# Shaping a minibinder against tRNA 2-thiouridine synthesizing protein D

We start with an 85-residue helical minibinder that lies against its target, tRNA 2-thiouridine synthesizing protein D from Gammaproteobacteria, mainly through its first, second and fourth helices. Every structure and binding effect we discuss is computed by a model, not measured.

Here is the target: MKYLINVSAPPSSQSSLSALRFCRALLKQEHELLRVFFYGEGVYNANSLLSPPSDENNMEQLWREFAQTHKVELVVCIAAAVRRGLLNEEEAQRYDKPASNIQAPFIVSGLGQLVEASVLADRTMTFS

And here is the starting design: SEEKEELEKFVEILDKIEDEDPLVELFVDFLDGVDSEEDLEEFVDKFFDAFVSQAEEEGIELDEEDKEIVRSVLEIIFKKQLENQ

Computed backbone of the complex, before any changes:
Amino acid sequence: MKYLINVSAPPSSQSSLSALRFCRALLKQEHELLRVFFYGEGVYNANSLLSPPSDENNMEQLWREFAQTHKVELVVCIAAAVRRGLLNEEEAQRYDKPASNIQAPFIVSGLGQLVEASVLADRTMTFS
Amino acid sequence: SEEKEELEKFVEILDKIEDEDPLVELFVDFLDGVDSEEDLEEFVDKFFDAFVSQAEEEGIELDEEDKEIVRSVLEIIFKKQLENQ
């Protein structure tokens, strides 16, 4: 089955880790993970500057490594990200900012890509 | 297919919206909340109205064909979600 996973849970929430564990279980069961879509407060999972204490998970690192290992598309809602101070290089240039804090494999996109994924997916689940 | 073409047209229309953050929140809330055919009809209407209002505020012109495509694709999505429960 093709899954779309939507994440509005921030990195400080156990629900973000639960989403990642669910994604791992999907792939172990040989389901297809179409993409993970981060929106609302979930966009903070894409923040490459996250520096939690060493006894806490770095959710950006965990999501990044997961996506690199499994070639899963990690999509960040561009409008939610920009208003929260999360920019890739292209958006940092567009807004005349001196730095960016979203890096590969996270990509930015919007509602159109979410709608497309929702049509293509067999199952959609949201972690808030 | 005709549904694939309508989806592509809807995605192109959506890509023109700059202030889409509230629409994303609303879309996901409705996907999570649809439990009945009555919900499906209500959520399609509410999202459609929010979308058209936002497009008008941004000066995006939608003809009647565009509006029919938007509504048709929303019905497909929410009906699929309802059937998956």
């Amino acid at each position: 089955m093709k899954y779309l996973i939507n994440v509005s849970a921030p990195p400080s929430s156990q629900s973000s880790l639960s989403a990642l564990r669910f994604c791992r279980a999907l792939l172990k069961q040989e389901h297809e993970l179409l993409r993970v879509f981060f929106y609302g407060e979930g966009v903070y999972n894409a923040n490459s500057l996250l520096s939690p204490p060493s006894d806490e998970n770095n959710m950006e690192q965990l999501w990044r490594e997961f996506a690199q290992t499994h070639k899963v598309e990690l999509v960040v809602c561009i409008a939610a990200a920009v208003r929260r101070g999360l920019l890739n290089e292209e958006e940092a240039q567009r807004y005349d900012k001196p730095a960016s804090n979203i890096q590969a494999p996270f990509i930015v996109s919007g509602l159109g890509q979410l709608v497309e994924a929702s049509v293509l997916a067999d199952r959609t689940m949201t972690f808030s | 297919s005709e549904e694939k073409e309508e989806l592509e047209k809807f995605v192109e229309i959506l890509d023109k919206i700059e202030d889409e953050d509230p629409l994303v929140e609303l879309f996901v809330d409705f996907l999570d909340g649809v439990d009945s055919e009555e919900d499906l009809e209500e959520f399609v209407d509410k999202f459609f109205d929010a979308f058209v209002s936002q497009a008008e505020e941004e000066g995006i012109e939608l003809d009647e064909e565009d509006k029919e495509i938007v509504r048709s694709v929303l019905e497909i999505i929410f009906k699929k979600q309802l059937e998956n429960q």

Binder helix 1 rests L7, F10, V11 and L14 along a largely hydrophobic target helix, from L111 to V119. Helix 2 brings L23, V24 and F27 around target L111, while the acidic binder residues D19 and D21 pair with target R83. Helix 4 reaches target V119 and the loop beyond it. Each round edits the best design so far.

## Round 1: D19N

From what the model says, D19N likely has no real effect on binding. In the binder loop before helix 2, D19 forms a salt bridge with target R83, which the neutral asparagine only brushes. That charge pair seems dispensable, and we stay with the starting design.

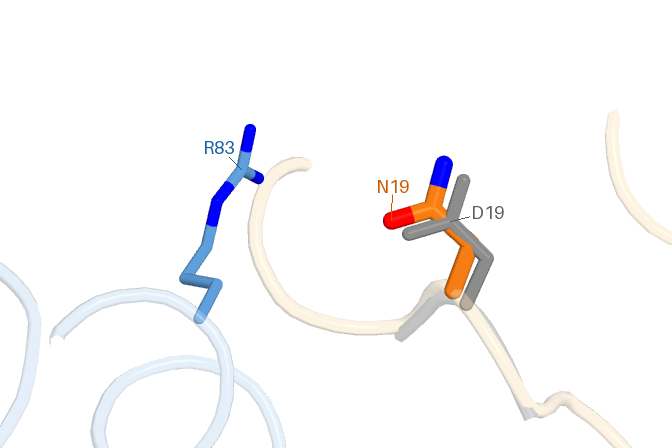
D19N beside target R83, with the old side chain in gray, the new one in orange and the target in blue. Only one of the repeated predictions is pictured each time, with dashes for its possible hydrogen bonds; the text counts only contacts that most of the models share.

## Round 2: E20D

Provided E20D is present, the binder's hold is predicted to tighten. At the start of helix 2, E20 touches target G110 and L111 and hydrogen-bonds to the L111 backbone. Aspartate, one carbon shorter, lets go of G110 but keeps both the bond and the contact with L111. Perhaps it makes that bond with less flexibility to give up. We carry E20D forward.

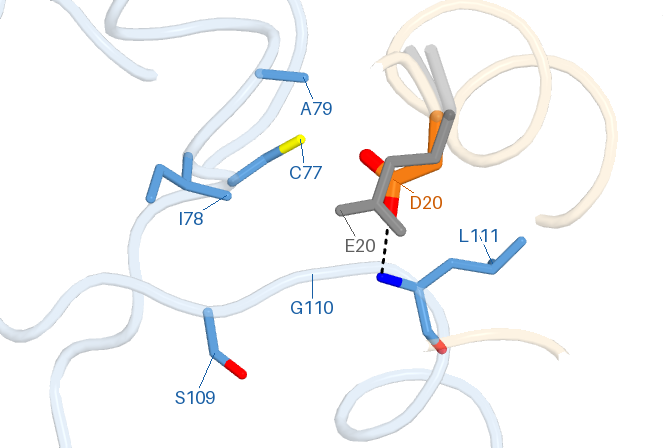
E20D with target residues including S109, G110 and L111.

## Round 3: L14A and D20N

Relative to the best design so far, L14A with D20N leaves the predicted interaction about as strong. In helix 1, alanine keeps target L111 but cannot reach G112 and V115 as leucine does. Binder N20 also stays against L111, without the backbone hydrogen bond.

Elsewhere, binder F27 leaves target L111, while binder V24, F51 and I77 pick up target L114, L111 and V115, respectively. This repacking may offset the losses. We keep neither swap.

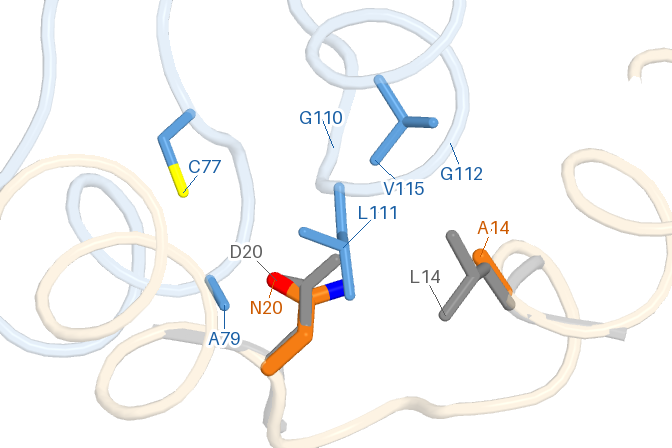
L14A and D20N near target G110, L111, G112 and V115.

## Round 4: L14A and D20P

As for L14A with D20P, the binder ends up binding worse in the model. A14 again retains only target L111, while proline gives up both the hydrogen bond and the contact there, touching target A79 instead. Similar repacking appears, and binder D15 bonds to the target's G112 backbone, but binder L31 loses target T124.

Only position 20 differs from round 3, so proline apparently suits it less than asparagine, perhaps because its ring constrains the backbone.

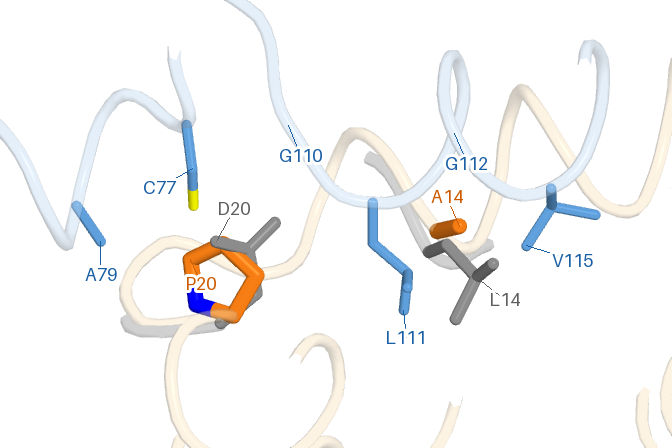
L14A and D20P with target A79, L111, G112 and V115.

## Round 5: L7I

With L7I in place, the modelled binder plausibly binds about the same. In helix 1, leucine lies against target E116 and V119, and isoleucine keeps only V119. An equally large hydrophobic side chain seems to serve here even without the E116 contact. L7 stays.

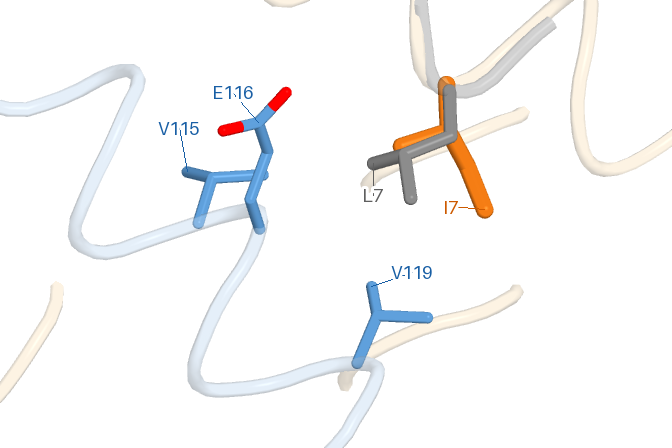
L7I facing target V115, E116 and V119.

## Round 6: D20N

Here's my read on the prediction for D20N alone: probably a large loss in affinity. Asparagine still touches target L111, but the backbone hydrogen bond disappears. The side chains are nearly the same size, so the likely difference is the carboxylate, a strong acceptor for a backbone NH at the start of a helix.

Notice that this same swap is tolerated alongside L14A in round 3. Its cost depends on the surroundings. We keep D20.

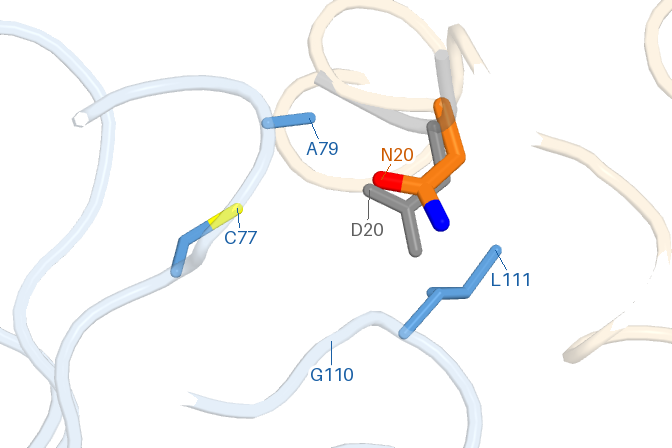
D20N among target C77, A79, G110 and L111.

## Round 7: D19A and D21W

The model suggests that D19A with D21W likely diminishes binding. A19 loses the salt bridge to target R83 and merely grazes A79. In helix 2, W21 still lies against target A79, A80 and R83, but cannot make aspartate's salt bridges to R83 and R84. Binder V24 also loses target C77.

Removing both acids beside these arginines may be too much, or the tryptophan may be too bulky. We cannot separate the swaps, and both are dropped.

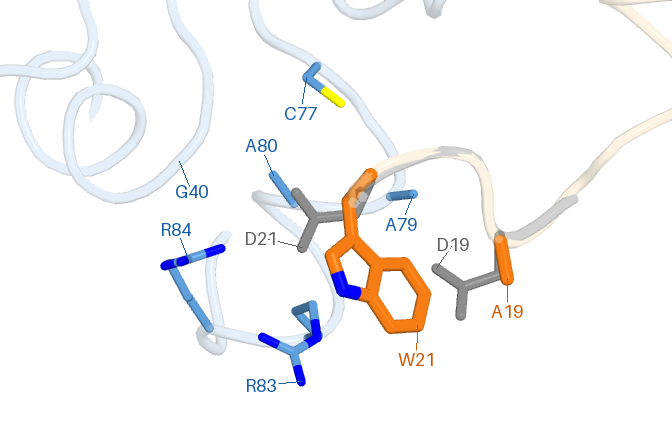
D19A and D21W beside target A79, A80, R83 and R84.

## Round 8: I77M

Once I77M is present, the binder's hold is expected to loosen. Isoleucine in helix 4 touches target V119, and methionine reaches V115 as well. The contacts don't explain the loss, though a more flexible side chain may cost more to hold still.

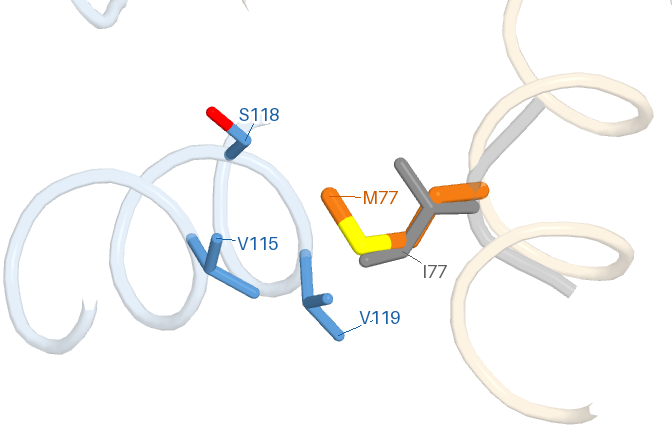
I77M opposite target V115, S118 and V119.

## Round 9: L23D

Compared with the best design so far, L23D makes the computed interaction weaker. Leucine in helix 2 nestles against target L111, whereas aspartate hardly reaches it, and neighbouring binder V24 loses target C77. A short, charged side chain is probably a poor partner for the target's leucine.

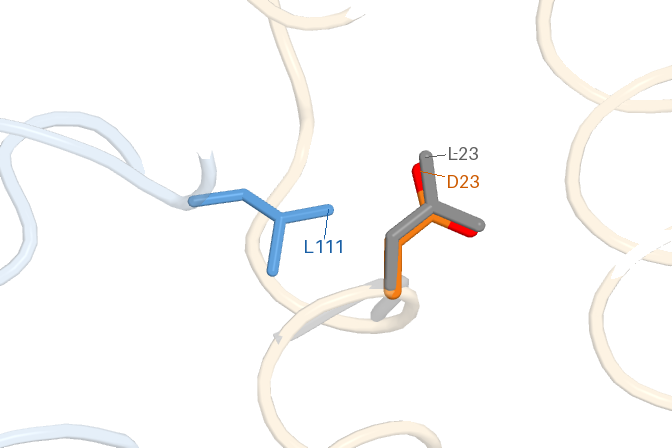
L23D next to target L111.

## Round 10: L23V

As for L23V, predicted binding ends up worse. Valine is hydrophobic, but it only skims target L111. The nearby binder loop also shifts: D19 leaves target R83 for I78 and G110, taking over the L111 backbone bond from binder D20. Binder V11 loses target G112 too.

Taking both swaps at 23 together, I infer that leucine's reach matters, and hydrophobicity alone is not enough.

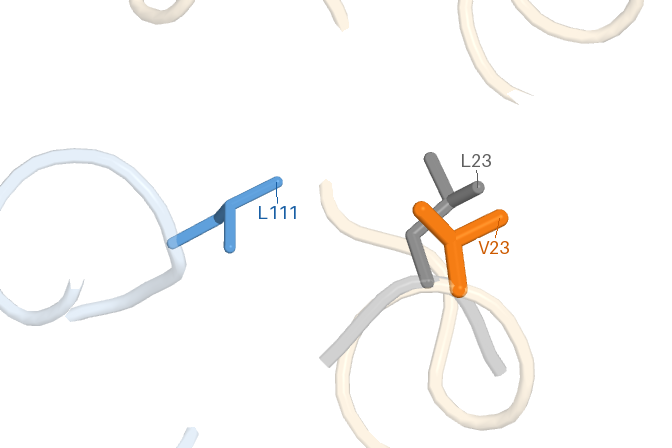
L23V alongside target L111.

## Round 11: E18P and D19E

With E18P and D19E in the loop, the model has the binder plausibly binding worse. Proline removes E18's salt bridge to target R94 and finds no lasting contact. Position 19 moves from target R83 to G110 and L111, making the L111 backbone bond while binder D20 loses it.

Binder V11 and L14 both leave target G112, and new contacts with target V115 and S118 apparently fail to compensate. The rearranged loop may be the trouble, but either swap could be responsible.

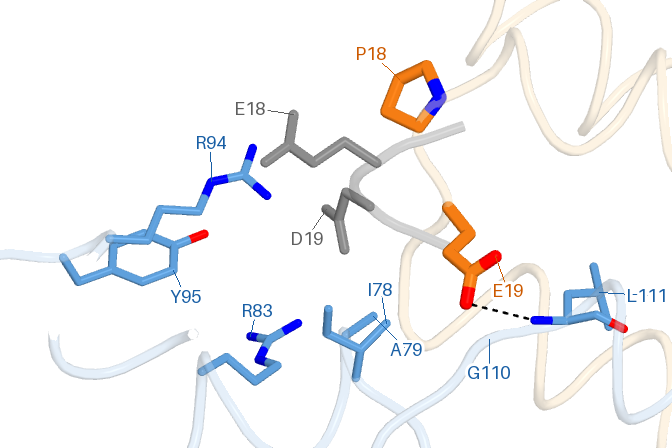
E18P and D19E with target R83, R94, G110 and L111.

## Round 12: D19S

My read on D19S is probably no real difference in predicted affinity. Serine gives up the salt bridge with target R83 and just brushes A79. Binder D21 loses its packing against target R83 and its bridge to R84, and binder V24 loses target C77.

Those losses seem affordable, which cautions us against blaming them for earlier results. Like asparagine, a small polar residue is tolerated, though we retain D19.

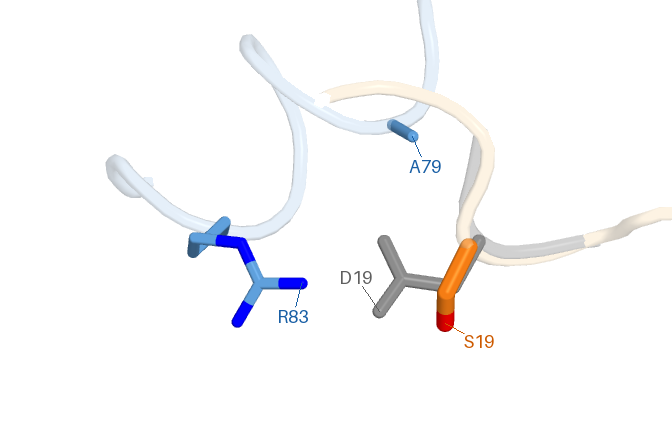
D19S near target A79 and R83.

## Round 13: D20N and L31N

Going by the model, D20N with L31N likely diminishes binding sharply. N20 again touches target L111 without bonding to its backbone. Farther along helix 2, L31 rests on target T124, which asparagine scarcely meets. D20N alone already brings a large predicted loss, so we learn little about position 31.

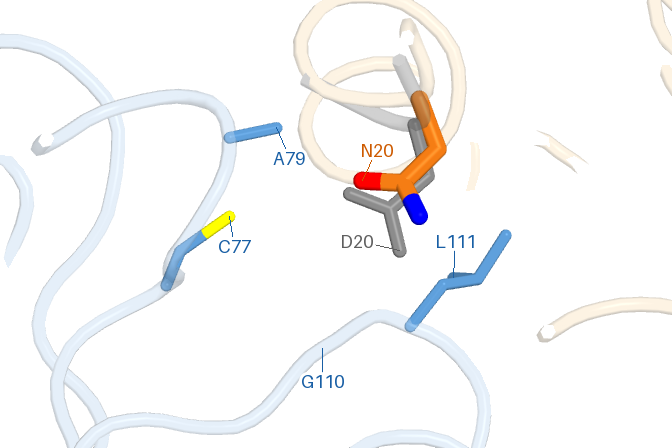
The D20N swap of this pair, with target C77, A79, G110 and L111.

## Round 14: D20W

With D20W present, the predicted hold loosens greatly. Tryptophan spreads across target C77, I78, A79, G110 and L111, but lacks aspartate's hydrogen bond to the L111 backbone. Covering more surface appears to be no substitute for that well-placed polar interaction.

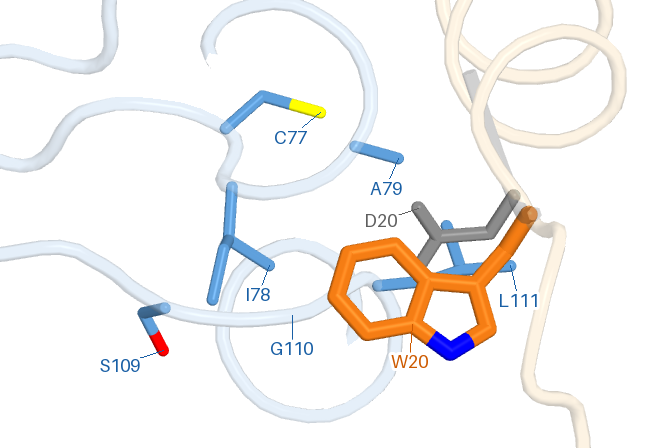
D20W against target C77, I78, A79, G110 and L111.

## Round 15: L7K

Relative to the best design so far, L7K weakens the modelled interaction. You might expect lysine to pair with target E116, but it keeps only the V119 contact. Isoleucine also loses E116, with no clear penalty, so the likelier problem is putting a charged side chain beside hydrophobic V119.

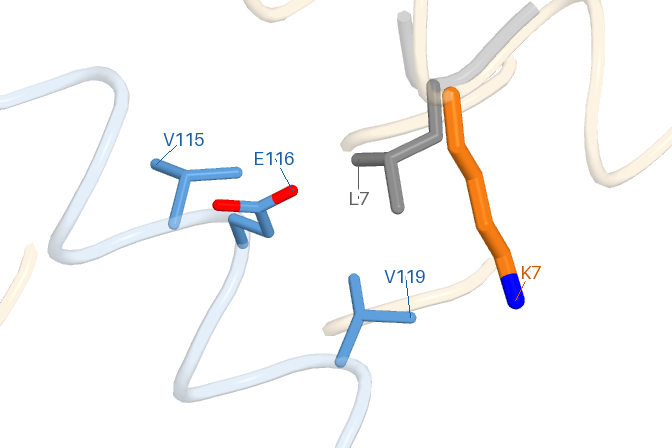
L7K beside target V115, E116 and V119.

## Round 16: D19I

Turning to D19I, the binder comes out binding worse in the prediction. Isoleucine trades the salt bridge with target R83 for contact with L111. Meanwhile, binder D20 loses its backbone bond to that leucine, and binder V11 and L14 leave target G112. The new hydrophobic contact may come at the expense of more useful ones nearby.

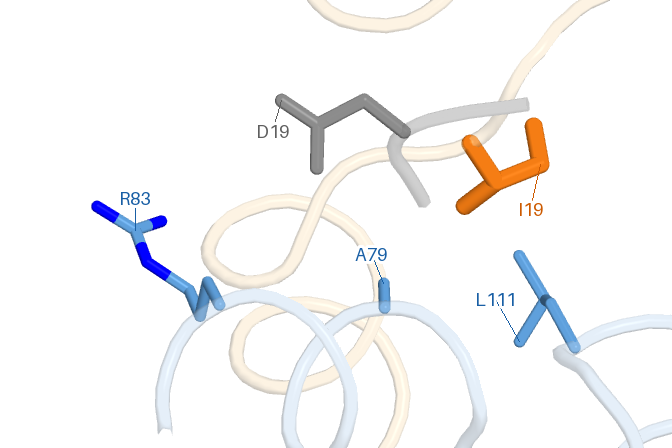
D19I with target A79, R83 and L111.

## Round 17: D19E

With D19E alone in place, the modelled binder plausibly binds worse. Glutamate keeps the charge, yet loses the salt bridge to target R83 and only grazes A79. Serine loses the same bridge at no clear cost, so the contacts don't explain this. The series at 19 suggests that a compact side chain matters more than charge.

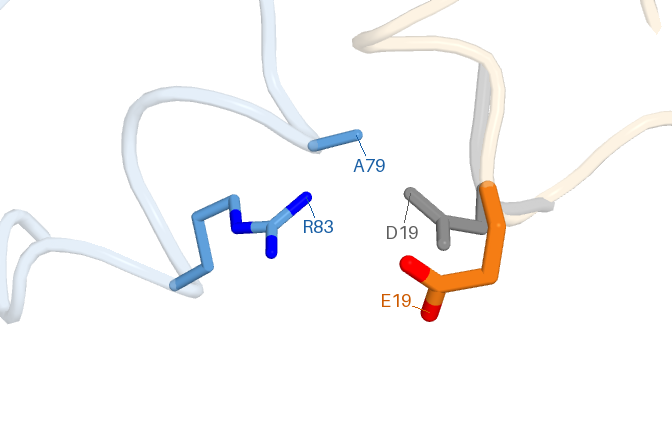
D19E next to target A79 and R83.

## Round 18: L14A and I76Y

Here's my read on L14A with I76Y: probably a gain in predicted affinity. A14 keeps target L111 while giving up G112 and V115. In helix 4, I76 has no persistent target contact, but tyrosine reaches V119. Binder F51 now meets target L111, binder I77 adds target S118, and binder N84 hydrogen-bonds to target R123.

The F51 contact appears in every design with L14A, so alanine may make room for it, while the tyrosine ring extends the hydrophobic surface. Neither swap is tested alone, so the credit belongs to the pair. We carry both forward.

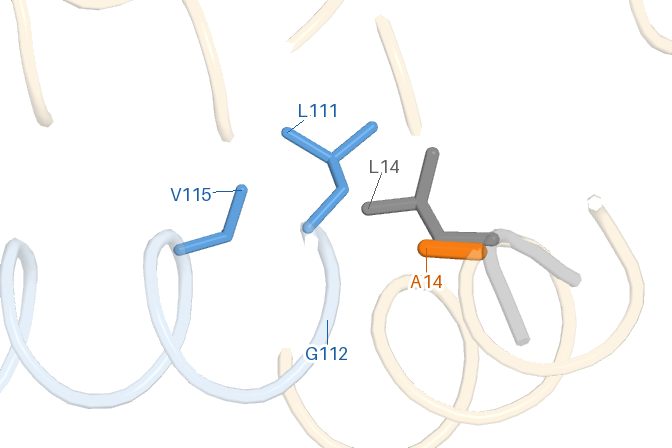
The L14A swap of this pair, with target L111, G112 and V115.

## What this target wants from a binder

The best design overall combines E20D, L14A and I76Y. It is predicted to bind far better than the start, and the model is confident about its interface.

Here is its sequence: SEEKEELEKFVEIADKIEDDDPLVELFVDFLDGVDSEEDLEEFVDKFFDAFVSQAEEEGIELDEEDKEIVRSVLEYIFKKQLENQ

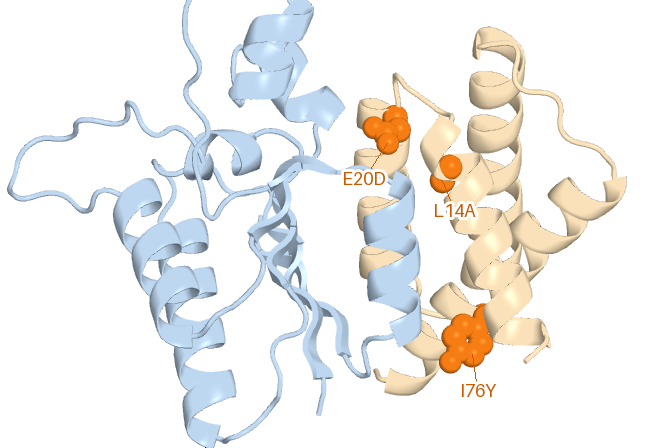
The whole final complex, with the target in pale blue, the binder in pale orange and the side chains changed by L14A, E20D and I76Y as orange spheres.

The predictions favor hydrophobic cover for the target helix from L111 to V119. Binder L23, V24, F27, F47 and F51 gather around L111, with leucine preferred at 23 over the shorter residues tried. At the other end, binder L7, Y76 and I77 meet target V119. Position 7 accepts leucine or isoleucine, and a small residue at 14 is favored together with tyrosine at 76.

Around that core, they favor precise polar contacts, above all aspartate at binder position 20, bonded to the target's L111 backbone. Position 19 does best small and polar, charged or not. Binder E18, D21 and E25 offer acids to target arginines, and binder K80 and N84 bond to the target backbone, although their separate contributions are untested.

What the predictions discourage is losing the carboxylate at 20, enlarging 19, shortening 23, or placing lysine at 7 or methionine at 77. Across these designs, the right chemistry in the right place counts for more than simply touching more of the target.